# Design review: a nanobody against a Sel1 repeat protein

A tryptophan on a target helix anchors this site, with greasy helix residues on one side and a charged loop on the other. The target is a Sel1 repeat family protein from Pseudomonadota, and the binder is a nanobody. All structures and outcomes here are computed, not measured, and whether any of these designs really binds is unknown.

Target sequence: MRLNAMRKKIPVTVDSANMKRTLIPAILVFLTALNLHAGTPEGLAAAERGDYKTAFSEFLEAAKHGDAEAAKNIGWMYQHGRGVKSNFSEAMKWYRIAAEAGNPIAQNNLGHMLKAGYGGTRNPTEAMKWFEKSVAQNYPEAKANIGLMFCNGEGVERNFETCAKWLRKAADDGVAQAQFSLAVLYIGGAGVAKNESEAKKWAEKAAAQGHAEARTWLRIMSDTKSRGQNP

Starting nanobody: EVQLQASGGGLVQAGGSLRLSCAASRSSRSIIWTGWYRQAPGKQRELVASIFLNGDTNYPDSVKGRFAISRDNAENTVYLQMNSLKPEDTAVYYCNTLFSNGRFFWGQGTQVTVSS

Predicted starting complex, target first:
Amino acid sequence: MRLNAMRKKIPVTVDSANMKRTLIPAILVFLTALNLHAGTPEGLAAAERGDYKTAFSEFLEAAKHGDAEAAKNIGWMYQHGRGVKSNFSEAMKWYRIAAEAGNPIAQNNLGHMLKAGYGGTRNPTEAMKWFEKSVAQNYPEAKANIGLMFCNGEGVERNFETCAKWLRKAADDGVAQAQFSLAVLYIGGAGVAKNESEAKKWAEKAAAQGHAEARTWLRIMSDTKSRGQNP
Amino acid sequence: EVQLQASGGGLVQAGGSLRLSCAASRSSRSIIWTGWYRQAPGKQRELVASIFLNGDTNYPDSVKGRFAISRDNAENTVYLQMNSLKPEDTAVYYCNTLFSNGRFFWGQGTQVTVSS
Repeated sequence: MRLNAMRKKIPVTVDSANMKRTLIPAILVFLTALNLHAGTPEGLAAAERGDYKTAFSEFLEAAKHGDAEAAKNIGWMYQHGRGVKSNFSEAMKWYRIAAEAGNPIAQNNLGHMLKAGYGGTRNPTEAMKWFEKSVAQNYPEAKANIGLMFCNGEGVERNFETCAKWLRKAADDGVAQAQFSLAVLYIGGAGVAKNESEAKKWAEKAAAQGHAEARTWLRIMSDTKSRGQNP
Repeated sequence: EVQLQASGGGLVQAGGSLRLSCAASRSSRSIIWTGWYRQAPGKQRELVASIFLNGDTNYPDSVKGRFAISRDNAENTVYLQMNSLKPEDTAVYYCNTLFSNGRFFWGQGTQVTVSS
């Protein structure tokens, strides 16, 4: 034992703390922490220091070698004009590459672009297909998007009861938009019985996460009771 | 893109009536709630009527019994019937609508002027 203790090897740990920088919350939250080695650390490091041209080049090179996370990041950069001029057609193309490679965030984002008609012709039927693939991988925002398609009759017959069931699943997962959308159904009595207490509960959960429309609704209800003020 | 159009304002004699409308275009989304607001010069904007999807309505005492809000789901339109108008009802009137996707939209203002 003493001889083995002296030979106890400490793993040669290469310092991989490159992920300690969470410098750009909106961009880096969009990237997810699923797999840093599936994306390029050099691209993330460049984005952290604001060098978006370098970030784009690093992600493009990684995506050409099959990195689905890098392809998703390129789609996002084209969508928002970061490191490259905004281009919704290119954004959709890159999201489709990542979505076909199984990236659940890209599947959700491609679905959203298809539903809205960004970067091409509006296609809610295809959007539903991609949202379903994203849900099969437990991506919570895709559950909310499916619910909203039923609430609005987008590519499916409108059905508030089915909408409420999907939104509840996403709301339980903590999706702020789903929490407020579920509150909206209780506000109107759509697909659920009208219920002011449930509406307030879900609106407060969404507002606690910074959801702006939830805060607006809570303020409207407070002002209605006071009979005097509107923001 | 949802577009809300508020219309029906104008000049009316005291004691007269006007009907305002708030129509949503380019949307199949259901209207969950609509509030009609008004803003007189130098005053804060105030809610004067609201209606929920289920038909429940709400009015402040200043207009209760004179204003009636209603909805037409087939036309995706909310109406404000204003009766027994008084000079103090003179204001720009706005609609604010909450849709089934959880988004609020404001209509453009429409001027209501009540002469004595």

Residues are numbered sequentially along each chain, not by an antibody scheme.

The tryptophan is target Trp217. In the starting model, binder Trp33 (CDR1), Phe52 (CDR2), and Leu98 and Phe104 (CDR3) all touch it. Around this center, binder Ile32 meets target Val184 and Ile187, binder Asp56 pairs with target Lys194, and binder Arg103 pairs with target Glu213. The starting design is the first incumbent. Each mutant is compared with the incumbent of its moment and replaces it only if it is predicted to be better.

## Trial 1: isoleucine 32 to serine

The change in this mutant is isoleucine 32 to serine, in CDR1. It is predicted to be highly damaging, and the incumbent stays. Ile32 rests against target Val184 and Ile187, both aliphatic. With serine, the model no longer settles on a reliable binding pose. A likely reason is that a small, polar side chain is a poor match for greasy neighbors.

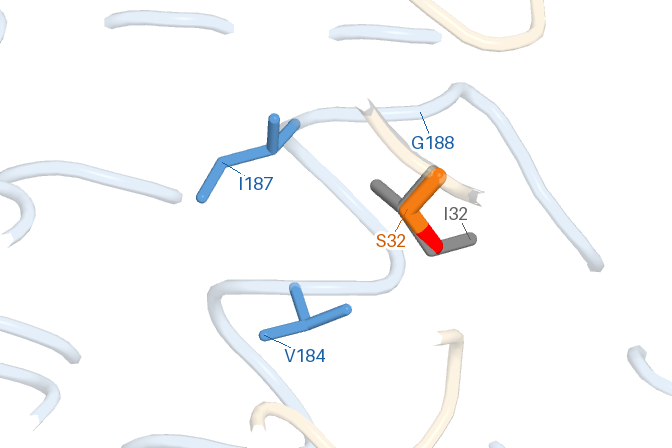
Isoleucine 32 (gray) to serine (orange), laid onto the earlier design's pose, with target Val184, Ile187 and Gly188 in blue. In every panel, a dashed line is a polar contact in that particular model; the text goes by what most predictions agree on, which may be fewer bonds.

## Trial 2: phenylalanine 52 to isoleucine

Here phenylalanine 52, in CDR2, becomes isoleucine. The mutant underperforms the incumbent in silico and is not kept. Phe52 touches target Ile187, Lys194 and Trp217, while the isoleucine holds on to Lys194 alone. That leaves a purely greasy side chain with only a charged partner, which may explain the loss.

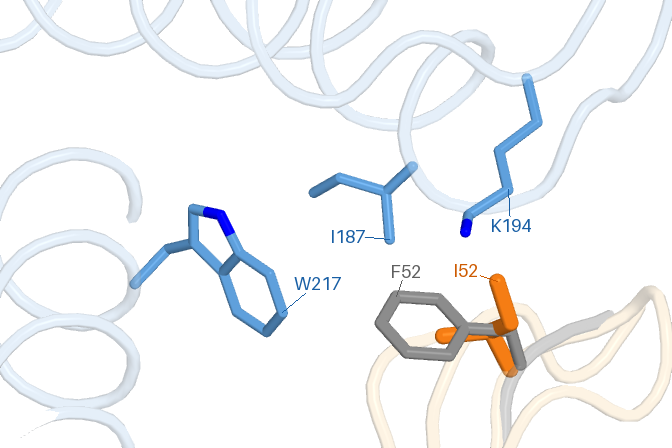
Phenylalanine 52 to isoleucine, with target Ile187, Lys194 and Trp217.

## Trial 3: asparagine 54 to aspartate

This mutant carries asparagine 54 to aspartate, also in CDR2. The calculation strongly disfavors it, so the incumbent remains. Asn54 sits against target Lys194, and the aspartate mutant yields no dependable pose. A negative charge beside a lysine might be expected to help, so the contacts do not explain this result.

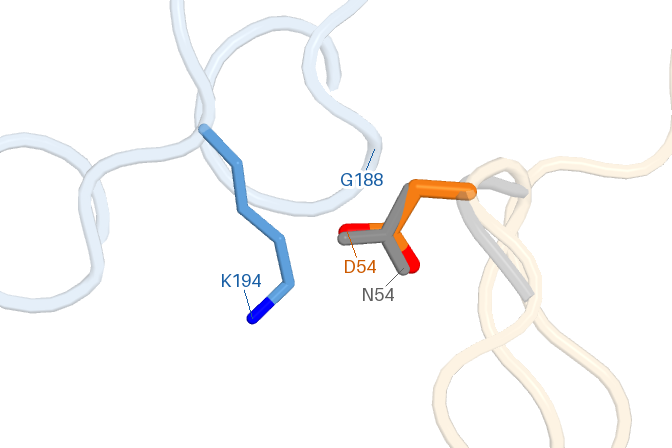
Asparagine 54 to aspartate, laid onto the earlier design's pose, with target Gly188 and Lys194.

## Trial 4: arginine 29 to tyrosine, phenylalanine 52 to threonine

Two changes come together: arginine 29 to tyrosine in CDR1 and phenylalanine 52 to threonine in CDR2. The pair gives a predicted gain, and both are carried forward in a new incumbent. Tyr29 keeps Arg29's contact with target Asn152 but gives up its salt bridge with target Glu154. Thr52 trades Ile187 and Trp217 for Gly188, and stays on Lys194. Nearby, Ile32 now reaches target Phe160 and Ala190. Threonine's polar hydroxyl may suit the surroundings of Lys194, but the trial cannot say which change deserves the credit.

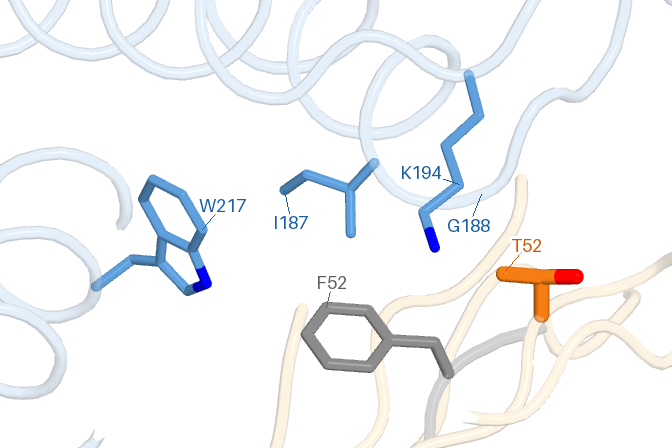
Phenylalanine 52 to threonine, with target Ile187, Gly188, Lys194 and Trp217.

## Trial 5: serine 30 to arginine, threonine 52 to phenylalanine

Serine 30 in CDR1 becomes arginine, and threonine 52 returns to phenylalanine. The mutant underperforms by a wide margin in silico, and the incumbent holds. Ser30 makes a hydrogen bond to target Arg158, and Thr52 touches Gly188 and Lys194; the model finds no trustworthy replacement for either arrangement. Placing an arginine near Arg158 probably brings like charges together, though the two changes are not separated here.

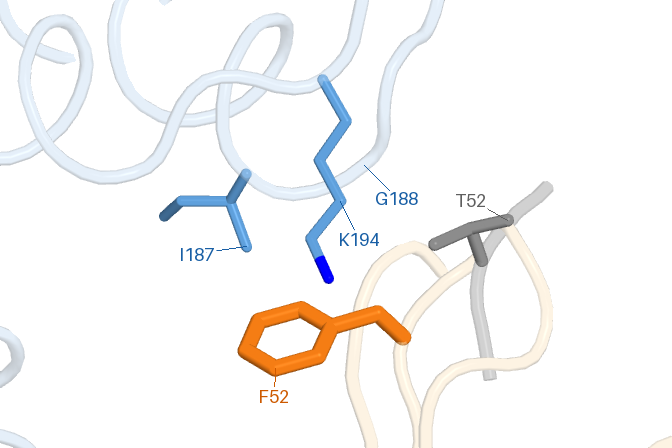
Threonine 52 to phenylalanine, with target Ile187, Gly188 and Lys194.

## Trial 6: threonine 52 to leucine

The single change is threonine 52 to leucine. It is computed to be very unfavorable, and threonine stays. Leu52 touches target Ile187 but loses Gly188 and Lys194, and the whole pose shifts. Ile32 lets go of Phe160 and Ala190, although Asp56 gains a salt bridge with Lys194. Leucine has no polar group to offer near that lysine, which may be part of the problem.

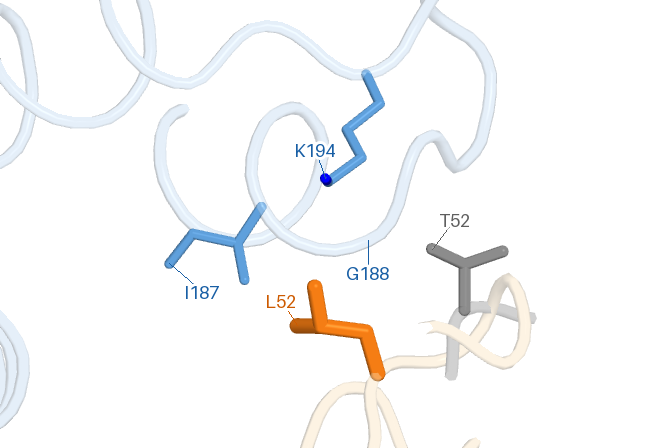
Threonine 52 to leucine, with target Ile187, Gly188 and Lys194.

## Trial 7: tyrosine 29 to tryptophan, leucine 53 to phenylalanine

This mutant combines tyrosine 29 to tryptophan in CDR1 with leucine 53 to phenylalanine in CDR2. The result is a predicted loss, and neither change is kept. Trp29 makes only slight contact with target Asn152, where Tyr29 sits firmly. Phe53 meets the same residues as Leu53, Phe160 and Ala190, so its extra size finds no new partner. Ile32 also loses Ala190. How the loss divides between the two changes is unknown.

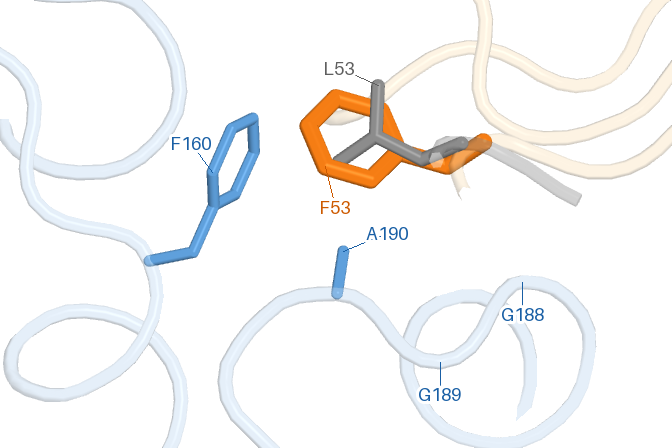
Leucine 53 to phenylalanine, with target Phe160, Gly188, Gly189 and Ala190.

## Trial 8: threonine 52 to isoleucine, serine 100 to glycine

Threonine 52 becomes isoleucine, and serine 100, in CDR3, becomes glycine. The pair is predicted to be severely damaging, and the incumbent survives. Ser100 hydrogen-bonds to target Asn152 and touches Phe160, while Thr52 lies on Gly188 and Lys194. No convincing pose emerges for the mutant. Glycine has no side chain with which to replace serine's hydrogen bond, a plausible contribution, but the changes are not tested apart.

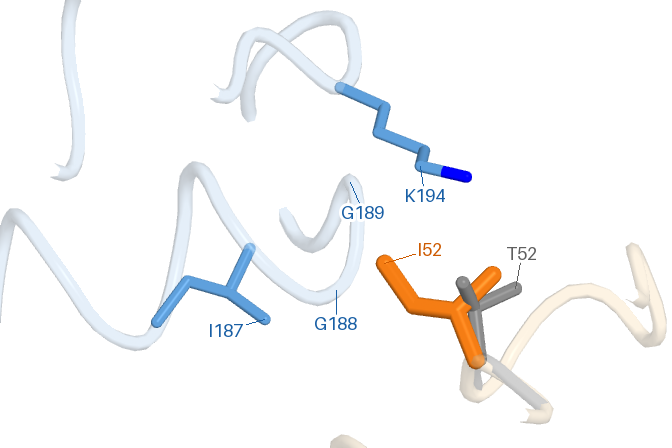
Threonine 52 to isoleucine, laid onto the earlier design's pose, with target Ile187, Gly188, Gly189 and Lys194.

## Trial 9: tyrosine 29 to serine, glycine 102 to methionine

The changes are tyrosine 29 to serine in CDR1 and glycine 102 to methionine in CDR3. Together they are disfavored by the calculation, and the incumbent is unchanged. Ser29 hardly reaches target Asn152. Met102, by contrast, gains Leu148, Cys151, Ser181, Val184 and Leu185, where Gly102 has only faint contacts. Elsewhere, the framework residues Tyr37, Gln44 and Arg45 lose contacts with target Ile220, Asp223 and Lys225. The losses may outweigh the new greasy contacts, but the pairing hides what each change does.

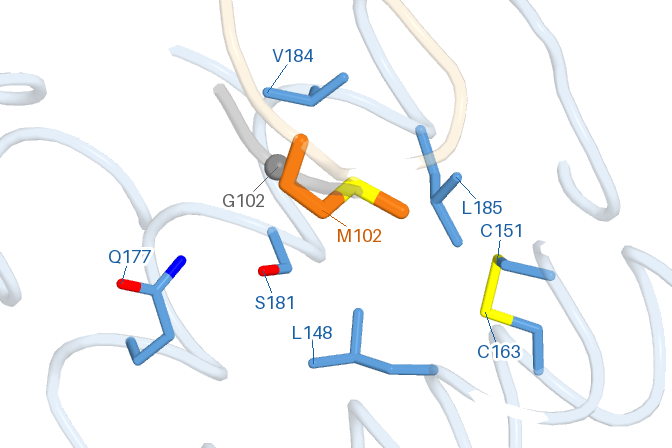
Glycine 102 to methionine, with target Leu148, Cys151, Cys163, Gln177, Ser181, Val184 and Leu185.

## Trial 10: asparagine 54 to histidine

Asparagine 54 is changed to histidine. The outcome is a large predicted loss, so asparagine remains. His54 keeps the side-chain hydrogen bond to the backbone of target Gly189 and even packs against that glycine. Its neighbors change, however: Ile32 gives up Phe160 and Ala190 for Ile187, and Tyr37 loses Ile220. Histidine's greater bulk may be what disturbs them.

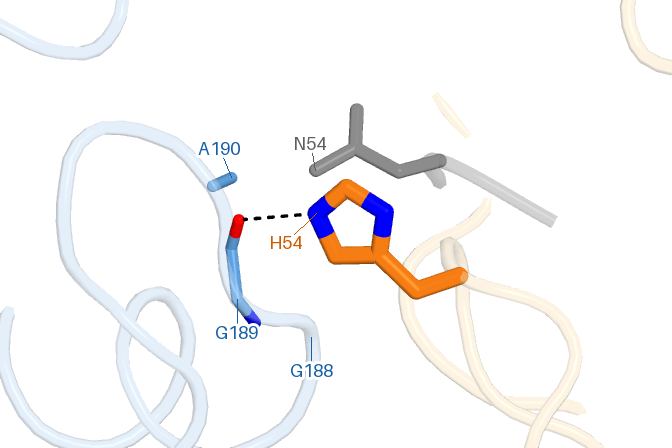
Asparagine 54 to histidine, with target Gly188, Gly189 and Ala190.

## Trial 11: isoleucine 32 to tyrosine

Isoleucine 32 is replaced by tyrosine. This mutant falls far behind the incumbent in silico and is dropped. Ile32 now nestles among target Phe160, Val184, Gly188 and Ala190, and with tyrosine the model cannot commit to a pose. The ring is larger and carries a polar hydroxyl, and either feature could be unwelcome here.

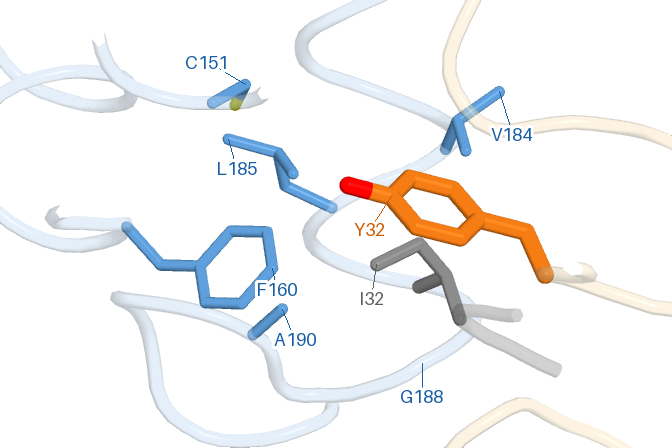
Isoleucine 32 to tyrosine, with target Cys151, Phe160, Val184, Leu185, Gly188 and Ala190.

## Trial 12: threonine 52 to tyrosine

Threonine 52 becomes tyrosine. The change is predicted to be tolerated, roughly level with the incumbent, and is not carried forward. Tyr52 touches target Ile187, Lys194 and Trp217, the same three residues the original Phe52 met. The pose shifts, and Ile32 trades Phe160 and Ala190 for Ile187. Tyrosine pairs an aromatic ring with a hydroxyl, which may let it serve both Trp217 and the polar side of the site.

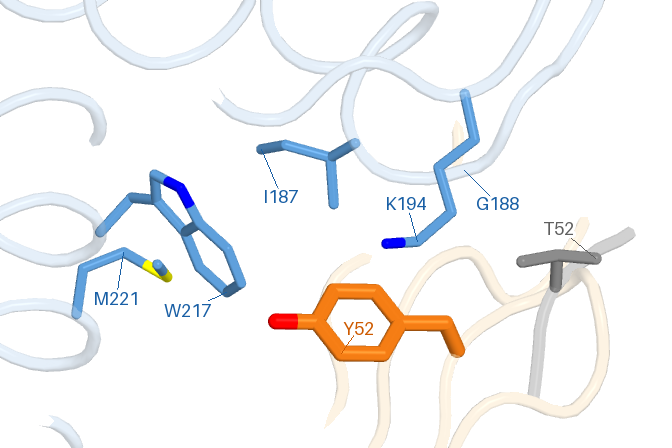
Threonine 52 to tyrosine, with target Ile187, Gly188, Lys194, Trp217 and Met221.

## Trial 13: serine 30 to tryptophan

Serine 30 is changed to tryptophan. It is computed to be highly unfavorable, and serine stays. The hydrogen bond from Ser30 to target Arg158 has no reliable successor, since the mutant's pose is unsettled. Tryptophan is much bulkier than serine, probably too bulky for this spot.

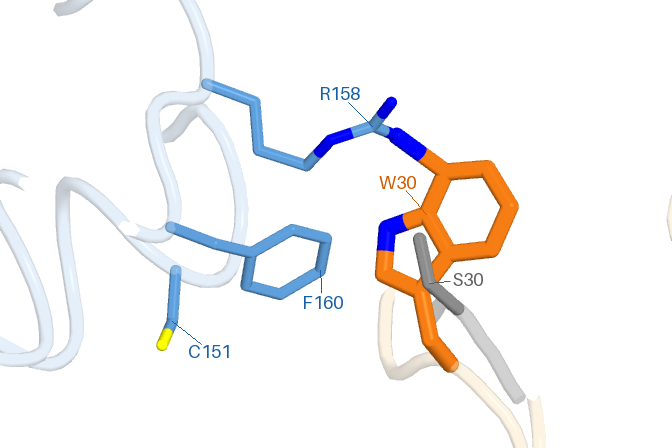
Serine 30 to tryptophan, with target Cys151, Arg158 and Phe160.

## Trial 14: glycine 102 to phenylalanine

Glycine 102, in CDR3, becomes phenylalanine. The change is predicted to be advantageous, and it joins Tyr29 and Thr52 in a new incumbent. Gly102 only grazes the target, whereas Phe102 packs against Leu148, Cys151, Leu167, Ser181, Val184 and Leu185. The backbones of Leu53 and Ser100 also gain hydrogen bonds, to Gly188 and Asn152. A large greasy ring among mostly greasy residues is the likely source of the gain, and here no second change clouds the reading.

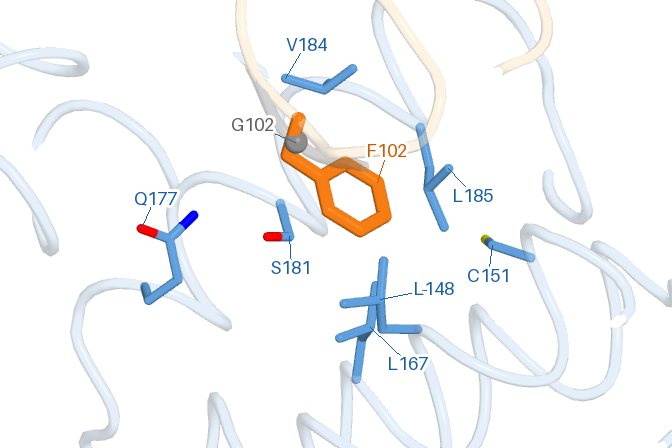
Glycine 102 to phenylalanine, with target Leu148, Cys151, Leu167, Gln177, Ser181, Val184 and Leu185.

## Trial 15: serine 100 to leucine

Serine 100 is swapped for leucine. The calculation disfavors it heavily, and the incumbent stands. Ser100 hydrogen-bonds to target Asn152 through both its backbone and its side chain. Leucine's side chain cannot form such a bond, a probable factor in the mutant's lack of a credible pose.

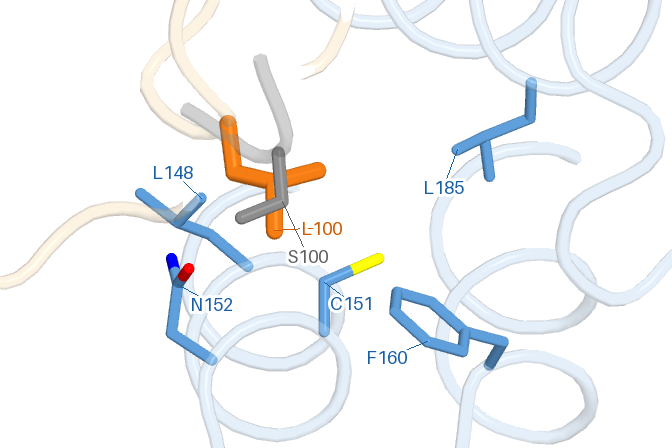
Serine 100 to leucine, with target Leu148, Cys151, Asn152, Phe160 and Leu185.

## Trial 16: leucine 98 to isoleucine, phenylalanine 104 to leucine

Both changes lie in CDR3: leucine 98 to isoleucine and phenylalanine 104 to leucine. The mutant shows a predicted loss, and neither is adopted. Ile98 keeps target Val184 but drops Ile187 and Trp217. Leu104 retains Phe180, Glu213 and Trp217 but loses Thr216 and Ile220. Trp33 also comes away from Trp217. Weaker greasy cover around that tryptophan is a reasonable explanation, though the two changes cannot be ranked.

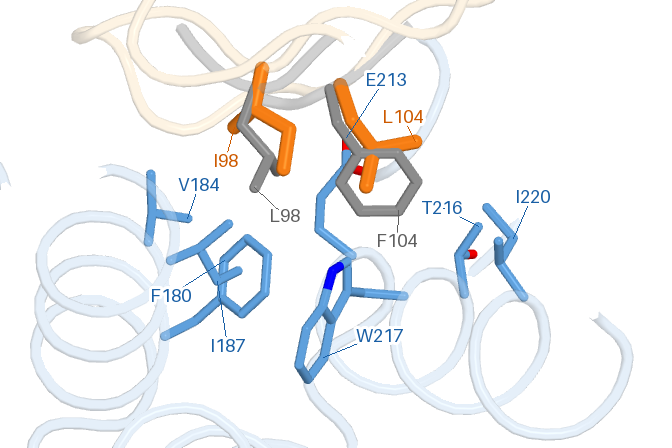
Leucine 98 to isoleucine and phenylalanine 104 to leucine, with target Phe180, Val184, Ile187, Glu213, Thr216, Trp217 and Ile220.

## The design that remains

The best design overall is the mutant from trial 14. It differs from the start by arginine 29 to tyrosine, phenylalanine 52 to threonine and glycine 102 to phenylalanine, and shows a large predicted gain over it.

Final nanobody: EVQLQASGGGLVQAGGSLRLSCAASRSSYSIIWTGWYRQAPGKQRELVASITLNGDTNYPDSVKGRFAISRDNAENTVYLQMNSLKPEDTAVYYCNTLFSNFRFFWGQGTQVTVSS

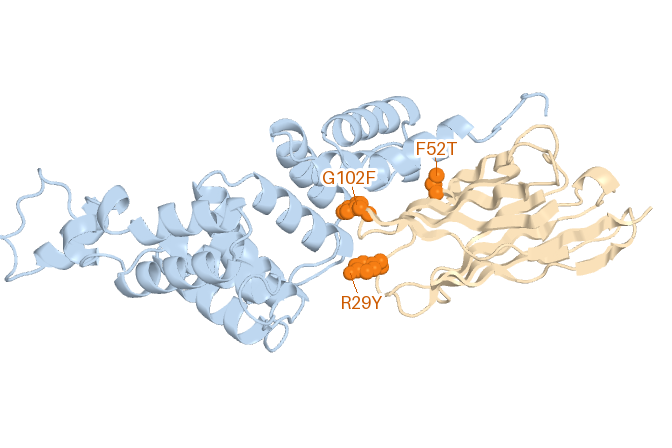
The whole final complex, target in pale blue and binder in pale orange, with the side chains that differ from the start as orange spheres.

## What this target wants from a binder

The predictions favor a greasy core with precise polar contacts at its edge. At position 102, a large aromatic side chain suits the helix pocket around Leu148, Val184 and Leu185. Methionine reaches much of that pocket too, but was only tried alongside a change at 29. Position 32 wants isoleucine, as both serine and tyrosine are strongly disfavored. Leu98 and Phe104 are best left to cover Trp217, though they were only altered together.

The polar positions look less forgiving. Ser30, facing Arg158, should stay small: tryptophan fails alone, and arginine fails in a pair. Ser100 should keep its hydrogen bonds to Asn152, and Asn54 its hold on the Gly189 backbone, since aspartate and histidine both fare much worse there.

Position 52, beside Lys194, accepts threonine or tyrosine about equally, while isoleucine and leucine are best avoided. Tyrosine at 29 is a sensible default for contact with Asn152, but it was never tested alone, so its own share of the gain remains open.